# Mutating a nanobody against a bacterial DUF2958 protein

The target was a bacterial DUF2958 domain-containing protein.

Target sequence: MKLLSDEQAEKLPPLYATENIATKDKIVKIKFFTPDSNWTWYAVEYDKNEKIFFGFVNGHYPEWGYFSLEELEQIKGPLGLHIERDIHFKEQPFGQIKELQ

Starting nanobody, numbered sequentially along the chain: EVQLVESGGGLVQPGGSLTLSCAASGFTISNYAFAWYRQAPGKKRELVAGIFSSGSTKYMDSVKGRFTISRDNAKNSVYLQMNSLRAEDTAVYYCATDNPFRSGFRDLTGMWILWGQGTLVTVSS

Computed backbone of the complex, before any changes:
């Protein structure tokens, strides 16, 4: 399944573009989630050439870091389900994401 | 050490029953989805049944009504009750869940799922 359209990729700022923006104010543009597990990825920045996001991962350990689009597209959870993009997620500042509060 | 250990397999006649157990160690299962898979000789591993952390379940069509997946968080274990067994159910059965120590940032494809060693179920006259 294709997680990221070309249109969505164009809307993400490149890596390091938000480095001077406070964490709570960084705009999360895209959310990915595991339908058969408890992981979520919140993407803030994206490098089109390397296909690497910068963002927040909420799984067993909440962490900021870099994650691969190609790896996300390949993995399946324990019930055989692929990662999905949350089509109902509206872009918003990280600090305002209610499910993380 | 983090692991899943299946048990309860064996030789059983058609129409018989077995209960498989999957004991988890090294982590607490309460927030994890679990699945039973099986693999018959010469065939690909296939999903048999799954249970979400919420308790919701799913089954492959050929086992619906015969197999029941359940979880006991207090015993840190997941079970597969197999009734009305048929020769086609003969396989090695594996328990699977999320790898509790994987990072979300690297080498995801190689480390995503934690598998048990498997337990053999043989259904034969």
């Amino acid at each position: 399944m294709k997680l990221l359209s070309d249109e969505q990729a164009e809307k993400l700022p490149p890596l390091y573009a938000t480095e001077n923006i406070a964490t709570k104010d960084k705009i999360v543009k895209i959310k990915f989630f595991t339908p058969d597990s408890n992981w979520t990825w919140y993407a803030v920045e994206y490098d089109k050439n390397e296909k690497i996001f910068f963002g927040f991962v909420n799984g067993h350990y909440p962490e900021w870091g870099y994650f691969s689009l190609e790896e996300l597209e390949q993995i399946k959870g324990p019930l055989g389900l692929h990662i999905e993009r949350d089509i109902h997620f509206k872009e918003q500042p990280f600090g305002q994401i209610k499910e993380l509060q | 050490e983090v692991q899943l250990v299946e048990s309860g397999g064996g030789l059983v006649q058609p129409g018989g029953s077995l209960t498989l157990s999957c004991a988890a160690s090294g982590f607490t299962i309460s927030n994890y989805a679990f699945a039973w898979y099986r693999q018959a000789p010469g065939k690909k591993r296939e999903l048999v049944a799954g249970i979400f952390s919420s308790g919701s379940t799913k089954y492959m069509d050929s086992v619906k009504g015969r197999f029941t997946i359940s979880r006991d968080n207090a015993k840190n274990s997941v079970y597969l009750q197999m009734n009305s067994l048929r020769a086609e159910d003969t396989a090695v059965y594996y328990c699977a869940t999320d790898n509790p120590f994987r990072s979300g940032f690297r080498d995801l494809t190689g480390m995503w799922i934690l598998w048990g060693q498997g337990t053999l179920v043989t259904v034969s006259s």

All structures and binding effects described here were computed, not measured.

## Round 1

The mutations p.Asn99Leu and p.Phe101Thr changed two residues in the binder's CDR3 loop that only grazed target His60 and Tyr61, respectively. Incorporating them was predicted to reduce affinity sharply, so the starting design remained the incumbent.

The variant had no reliable binding pose. Such light contacts did not explain so large a loss.

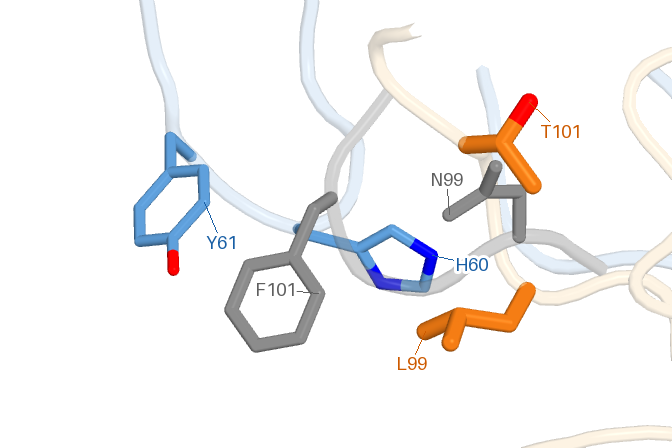
Binder mutations p.Asn99Leu and p.Phe101Thr overlaid on the earlier pose, with old side chains gray, new ones orange, and target His60 and Tyr61 blue. These views use one predicted model apiece and draw its polar contacts as dashes; the text counts only contacts that most of the models share.

## Round 2

In CDR3, p.Gly104Tyr replaced a glycine whose backbone hydrogen-bonded to target Trp41, and p.Thr109Ile replaced a threonine that brushed target Glu71 and Gln74. The double substitution enhanced predicted affinity, and this variant became the incumbent.

Binder Tyr104 lay against target Trp39, Trp41, Val57 and Phe67, with a hydrogen bond to Glu71 and a backbone one to Glu63. Binder Ile109 also met target Glu71. Elsewhere, binder Asn31 and Ser103 gained contacts with target Asn38 and Tyr61, while binder Leu108 left target Ile75. Covering a hydrophobic patch with an aromatic ring plausibly helped, although neither mutation was tested alone.

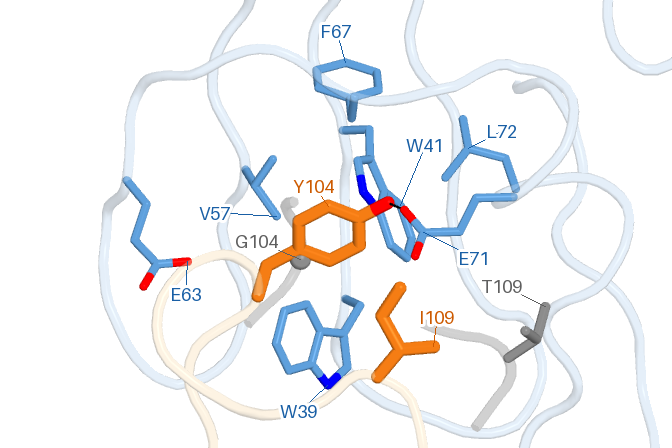
Mutations p.Gly104Tyr and p.Thr109Ile with target Trp39, Trp41, Val57, Glu63, Phe67 and Glu71.

## Round 3

This round combined p.Phe34Met in CDR1 with p.Asp98Pro in CDR3. Binder Phe34 scarcely reached target Leu79, while binder Asp98 hydrogen-bonded to target Ser37, Trp39 and His60. The way I read the prediction, the pair was a large loss for binding, and it was dropped.

No dependable complex emerged. Proline cannot reproduce a carboxylate's hydrogen bonds and also restricts the backbone, so it may have dismantled a polar anchor.

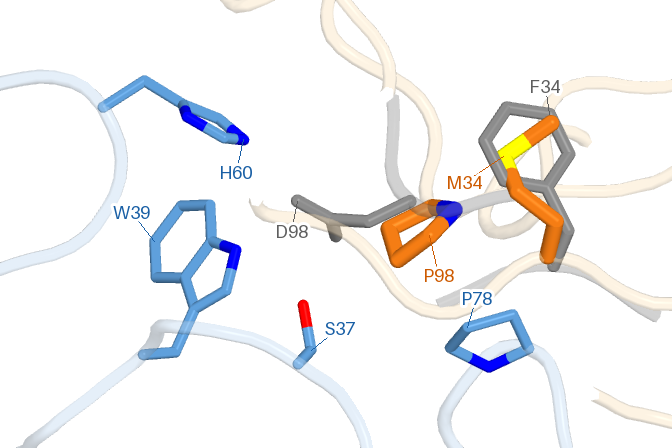
Mutations p.Phe34Met and p.Asp98Pro on the earlier pose, with target Ser37, Trp39, His60 and Pro78.

## Round 4

Next came p.Asn99Val and p.Met111Leu in CDR3. Binder Asn99 had a backbone hydrogen bond with target His60, and binder Met111 had no consistent partner. The changes seemed to help modelled binding greatly, and both were carried forward.

The binder shifted on the target. Its Leu111 nestled against target Trp39, Trp41 and Ile75, while its Val99 only skimmed Trp39 and His60. Binder Asp98 gained a backbone hydrogen bond to target His60, and binder Pro100 reached target Trp39. Leucine probably suited the hydrophobic patch, which binder Tyr104 had now left, but either mutation could have driven the rearrangement.

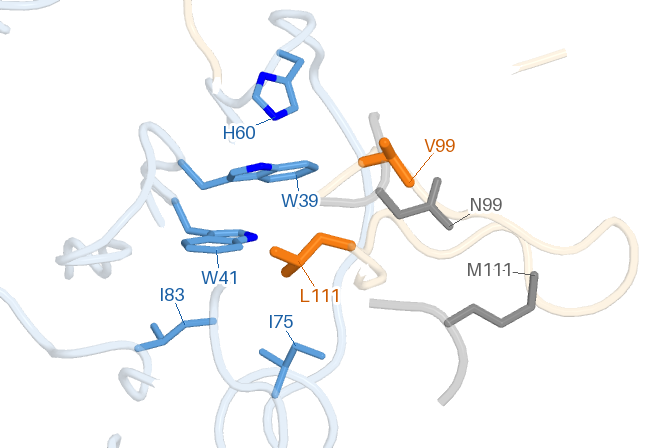
Mutations p.Asn99Val and p.Met111Leu, with the old binder overlaid on the new pose beside target Trp39, Trp41, His60 and Ile75.

## Round 5

The CDR3 mutations were p.Thr97Ile and p.Ile109Asn. Binder Thr97 lightly touched target Pro78. Binder Ile109 now rested against target Val57, Glu63 and Gly65 and shared a main-chain hydrogen bond with Tyr66. Incorporating the pair was expected to reduce affinity severely, and the incumbent stayed.

The variant could not be placed with confidence. Asparagine's polar amide may have been a poor match for the nonpolar surface around target Val57.

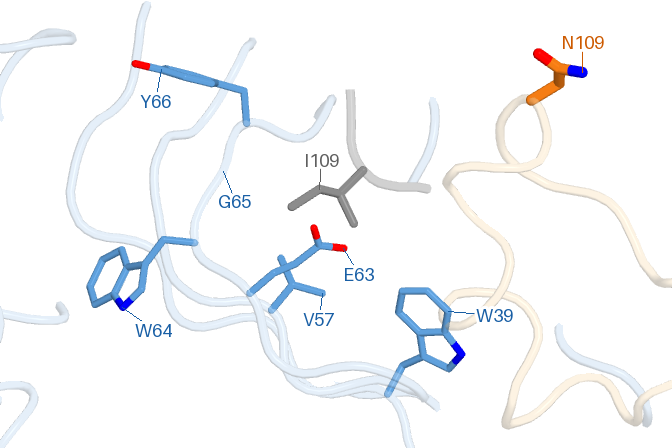
Mutation p.Ile109Asn on the earlier pose, with target Val57, Glu63, Gly65 and Tyr66.

## Round 6

Here p.Phe34Met, at the fringe of target Leu79, came with p.Ile109Ser, at the binder position covering target Val57, Glu63 and Gly65. These substitutions greatly reduced computed affinity and were not kept.

The pose was unresolved. Serine is small and polar, so lost hydrophobic contact was a reasonable explanation. However, p.Phe34Met had now appeared in two heavy losses and might itself have disturbed the binder's core.

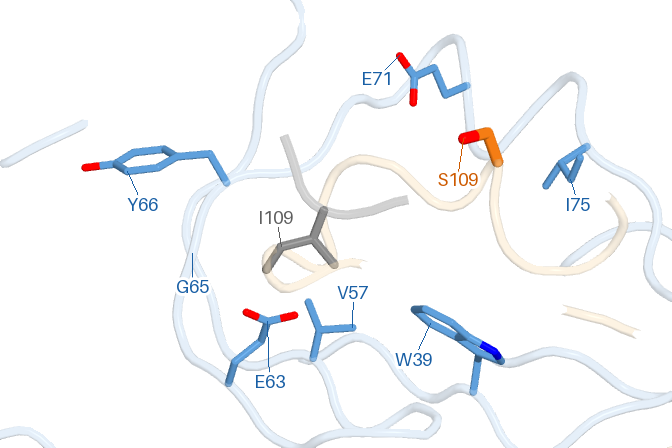
Mutation p.Ile109Ser on the earlier pose, with target Val57, Glu63, Gly65 and Tyr66.

## Round 7

Mutation p.Tyr104Asp replaced a binder residue with no lasting target contact, while p.Ile109Thr restored the original threonine, now beside target Val57, Glu63 and Gly65. As I saw it, this was a major predicted loss for binding, and the incumbent held.

No trustworthy pose was found. Threonine keeps isoleucine's branching but offers less nonpolar surface, which may have mattered more since the binder shifted. The new aspartate could also have unsettled the loop.

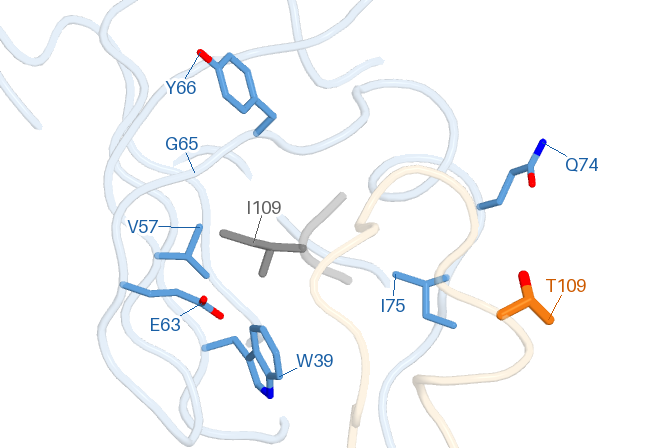
Mutation p.Ile109Thr on the earlier pose, with target Val57, Glu63, Gly65 and Tyr66.

## Round 8

This round paired p.Pro100Met with p.Arg102Tyr in CDR3. The proline sat against target Trp39, His60 and Tyr61, and the arginine formed a salt bridge with target Glu63. The changes seemed to hurt predicted binding badly and were discarded.

The binding geometry became uncertain. Tyrosine cannot supply the salt bridge's positive charge, and methionine lacks proline's rigidity, so either could have contributed.

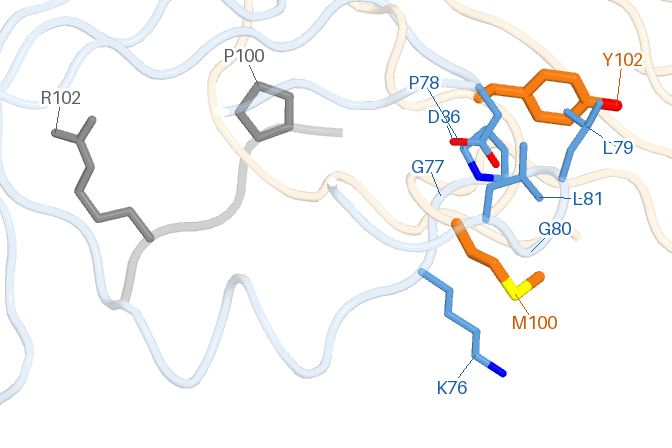
Mutations p.Pro100Met and p.Arg102Tyr on the earlier pose, with target Asp36 and Lys76 through Leu81.

## Round 9

Mutation p.Arg102Lys altered the binder's salt-bridge partner for target Glu63, and p.Arg106Gly removed a CDR3 side chain with no regular target contact. Incorporating both was predicted to reduce affinity, leaving the incumbent in place.

Binder Lys102 kept the salt bridge, and Gly106 remained unengaged, so the contacts did not explain the decline. Glycine may have loosened the loop, or the lost charge may have mattered at longer range.

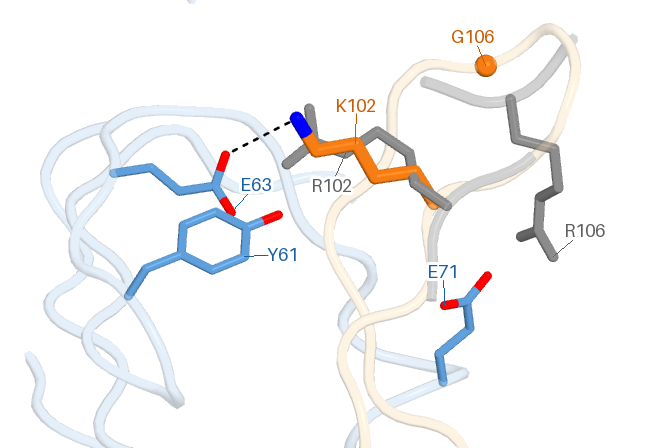
Mutations p.Arg102Lys and p.Arg106Gly with target Tyr61, Glu63 and Glu71.

## Round 10

In CDR1, p.Tyr32Asn replaced a ring lying against target His60, and p.Ala33Gly trimmed a residue that grazed target Asp36, Ser37, Pro78 and Leu79. The substitutions enhanced modelled affinity and entered the incumbent.

Binder Gly33 made a backbone hydrogen bond to target Ser37, while binder Asn32 only brushed target Ser37, Asn38 and His60. Binder Asn31 traded its backbone bond with target Asn38 for side-chain bonding and packing, and binder Ser53 bonded to the backbone of target Ser37. Smaller residues perhaps let CDR1 fit more closely against this polar target loop.

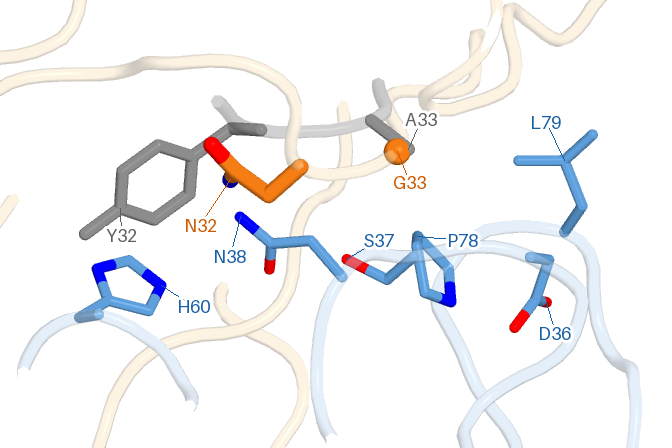
Mutations p.Tyr32Asn and p.Ala33Gly with target Asp36, Ser37, Asn38 and His60.

## Round 11

Mutation p.Ser53Gly removed a CDR2 hydroxyl bonded to the target backbone at Ser37 and Asn38, and p.Pro100Glu replaced a CDR3 proline then resting on target His60. The way I saw it, the pair was a computed gain for binding, and it was retained.

Binder Gly53 barely reached target Asp36 and Ser37. Binder Glu100 stretched along target Trp39, His60 and Tyr61, although this put it near the likewise negative Glu63. The broader aromatic contact may have outweighed both that repulsion and the lost hydrogen bonds.

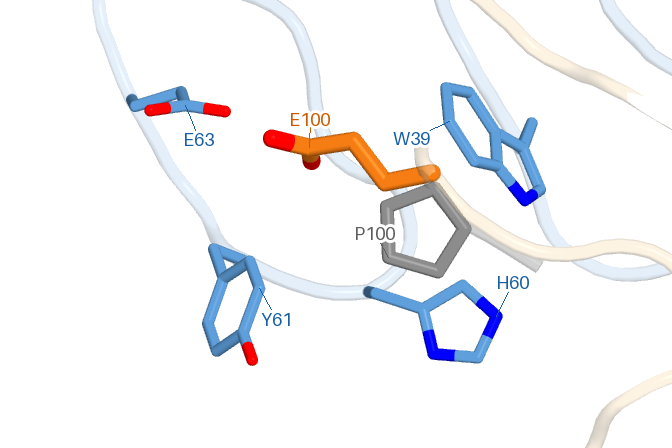
Mutation p.Pro100Glu with target Trp39, His60, Tyr61 and Glu63.

## Round 12

The mutations were p.Phe52Tyr and p.Glu100Arg. In CDR2, Phe52 leaned on target Asp36 and Leu79, while binder Glu100 lay along target Trp39, His60 and Tyr61, near Glu63. The changes seemed to hurt expected binding severely and were rejected.

No convincing pose remained, even though arginine might have attracted target Glu63. Its bulk or its closeness to binder Arg102 could have disrupted the loop, and the added tyrosine hydroxyl may also have fitted poorly.

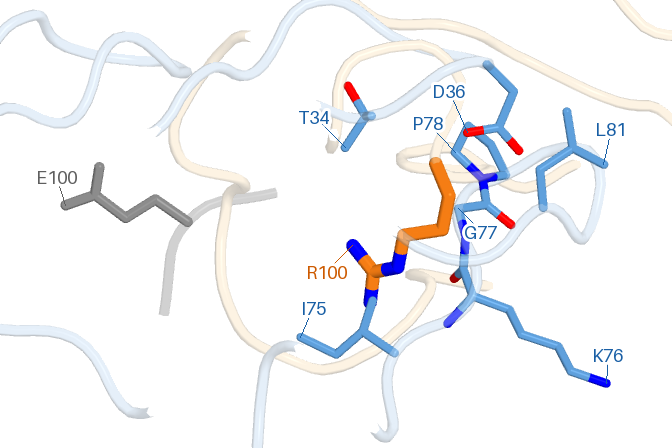
Mutation p.Glu100Arg on the earlier pose, with target Thr34, Asp36 and Ile75 through Pro78.

## Round 13

In CDR3, p.Thr97Val changed a residue just touching target Pro78, and p.Leu111Val shortened the side chain seated against target Trp39, Trp41 and Ile75. Incorporating them was predicted to cut affinity steeply, so neither was kept.

The variant lacked a well-defined pose. Valine is hydrophobic but one carbon shorter than leucine, and it may have failed to reach the tryptophans. An effect from binder position 97 could not be excluded.

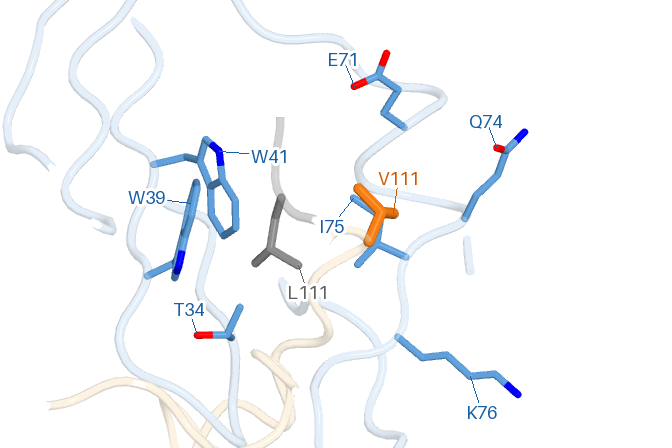
Mutation p.Leu111Val on the earlier pose, with target Trp39, Trp41 and Ile75.

## Round 14

Mutation p.Ala35Gln enlarged a CDR1 residue touching target Leu79, and p.Leu108Trp enlarged a CDR3 residue touching target Ile52 and Tyr66. The substitutions strongly reduced predicted affinity, and the incumbent stood.

New contacts could not be assigned reliably. Both old side chains already met the target, so crowding was plausible, and glutamine also brought a polar group to a nonpolar contact.

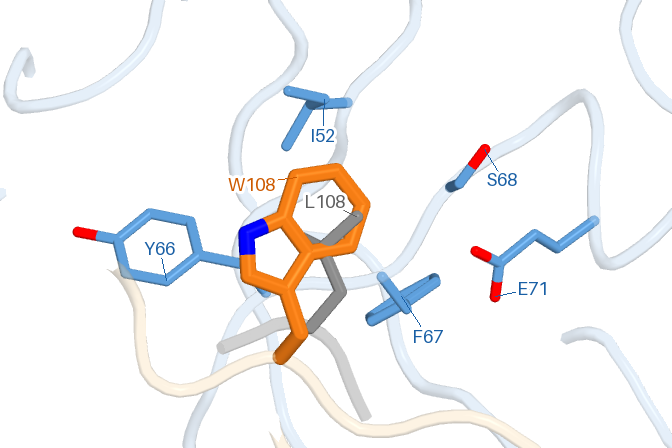
Mutation p.Leu108Trp with target Ile52, Tyr66, Phe67, Ser68 and Glu71.

## Round 15

This round joined p.Gly33Ile with p.Val99Ser. The binder's glycine bonded through its backbone to target Ser37, and its valine skimmed target Trp39 and His60. To my eye, the prediction was a heavy loss for binding, and the pair was set aside.

No secure pose appeared. Isoleucine may have been too bulky where alanine and glycine had fitted, while serine could have changed how CDR3 was supported.

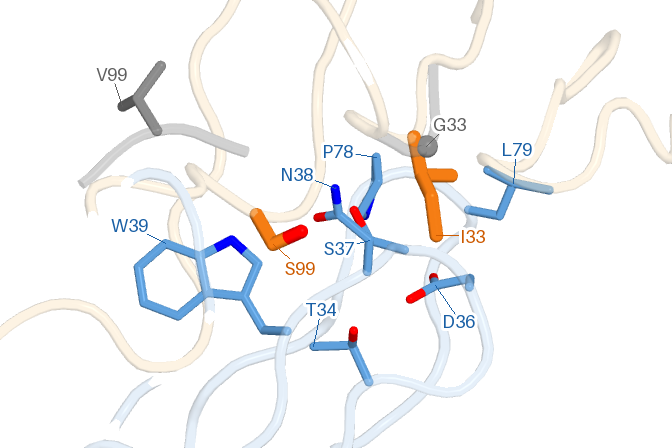
Mutations p.Gly33Ile and p.Val99Ser on the earlier pose, with target Asp36 through Trp39, Pro78 and Leu79.

## Round 16

Mutation p.Gly50Ile added a side chain where CDR2 grazed target Leu79, and p.Glu100Lys reversed the binder's charge beside target Trp39, His60, Tyr61 and Glu63. The changes seemed to hurt computed binding greatly and were not adopted.

The complex was poorly defined. A second loss involving a positive residue at binder position 100 suggested that the loop tolerated that charge badly, although crowding by isoleucine was also possible.

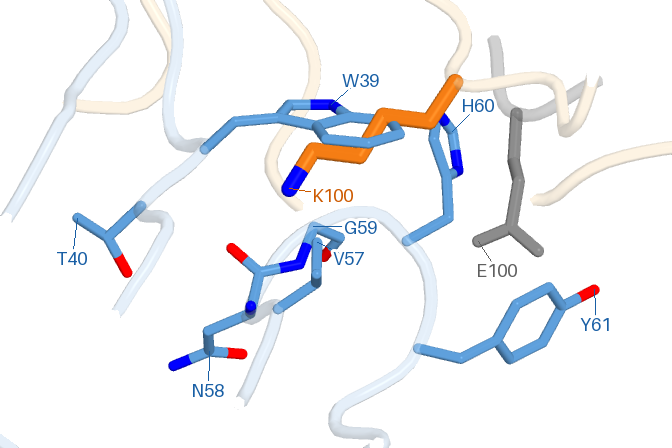
Mutation p.Glu100Lys on the earlier pose, with target Trp39, Val57, His60 and Tyr61.

## Round 17

In CDR1, p.Asn31His and p.Asn32Thr replaced two asparagines, the first lying against target Asn38 and the second by now hydrogen-bonded to target His60. Incorporating them was expected to reduce affinity markedly, and the incumbent was unchanged.

No firm pose resulted. Threonine may have been too short to preserve the hydrogen bond, or histidine too bulky beside the target loop.

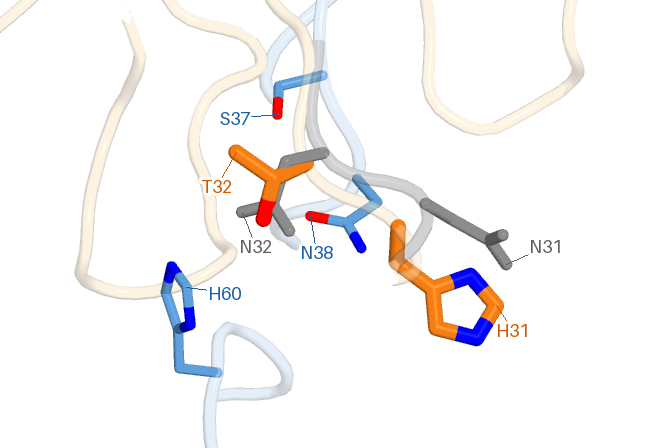
Mutations p.Asn31His and p.Asn32Thr on the earlier pose, with target Ser37, Asn38 and His60.

## Round 18

Mutation p.Phe52Leu replaced the binder's ring against target Asp36 and Leu79, and p.Arg102Lys again changed its partner for target Glu63. The substitutions were roughly neutral for predicted affinity, so the incumbent remained.

Binder Leu52 still met target Asp36 but no longer Leu79, and binder Asn32 lost its bond to target His60. Binder Lys102 preserved the salt bridge. Lysine therefore looked tolerable, which pointed tentatively to p.Arg106Gly as the cost in round 9.

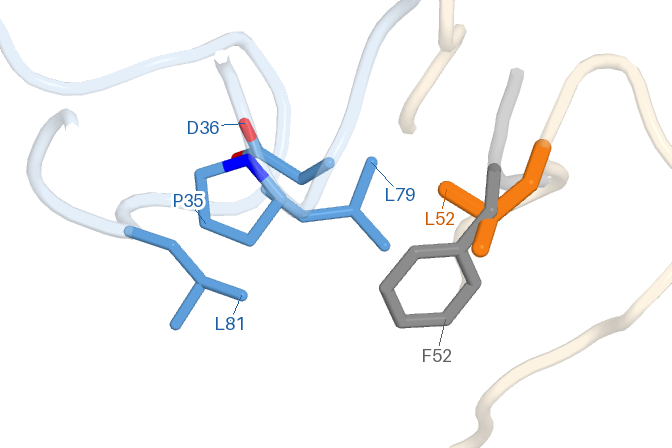
Mutation p.Phe52Leu with target Pro35, Asp36, Leu79 and Leu81.

## What the predictions favored

The best design came from round 11 and was predicted to bind far better than the start, with a confidently modelled interface. It carried p.Tyr32Asn, p.Ala33Gly, p.Ser53Gly, p.Asn99Val, p.Pro100Glu, p.Gly104Tyr, p.Thr109Ile and p.Met111Leu.

Final sequence: EVQLVESGGGLVQPGGSLTLSCAASGFTISNNGFAWYRQAPGKKRELVAGIFGSGSTKYMDSVKGRFTISRDNAKNSVYLQMNSLRAEDTAVYYCATDVEFRSYFRDLIGLWILWGQGTLVTVSS

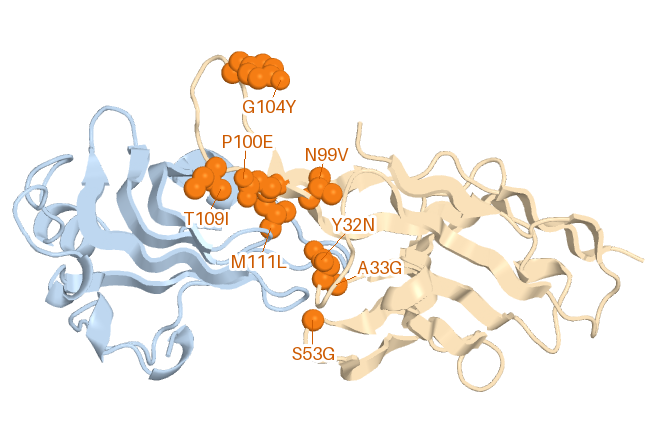
The whole final complex, with the target pale blue, the binder pale orange, and side chains that differ from the start as orange spheres.

The predictions favored a CDR3 that presented medium-sized aliphatic side chains to the target's hydrophobic face. Binder Leu111 covered target Trp39, Trp41 and Ile75, binder Ile109 covered target Val57 while pairing backbones with Tyr66, and binder Leu108 met target Ile52 and Tyr66. Binder Ala35, Tyr37, Phe52 and Ile113 held the target loop from Lys76 to Leu79.

Around that core, the favored binder had Asp98 hydrogen-bonding to target Ser37, Trp39 and His60, and a positive residue at 102 for target Glu63. Its Glu100 lay along the target's aromatic rings, while its compact Asn31, Asn32 and Gly33 fitted against target Asn38, His60 and Ser37.

Because mutations always came in pairs, single-position lessons remained inferences. With that caution, the predictions argued against polar residues at binder position 109, a shorter side chain at 111, proline at 98, positive charge at 100, loss of charge at 102, and added bulk at 33, 35, 50 or 108.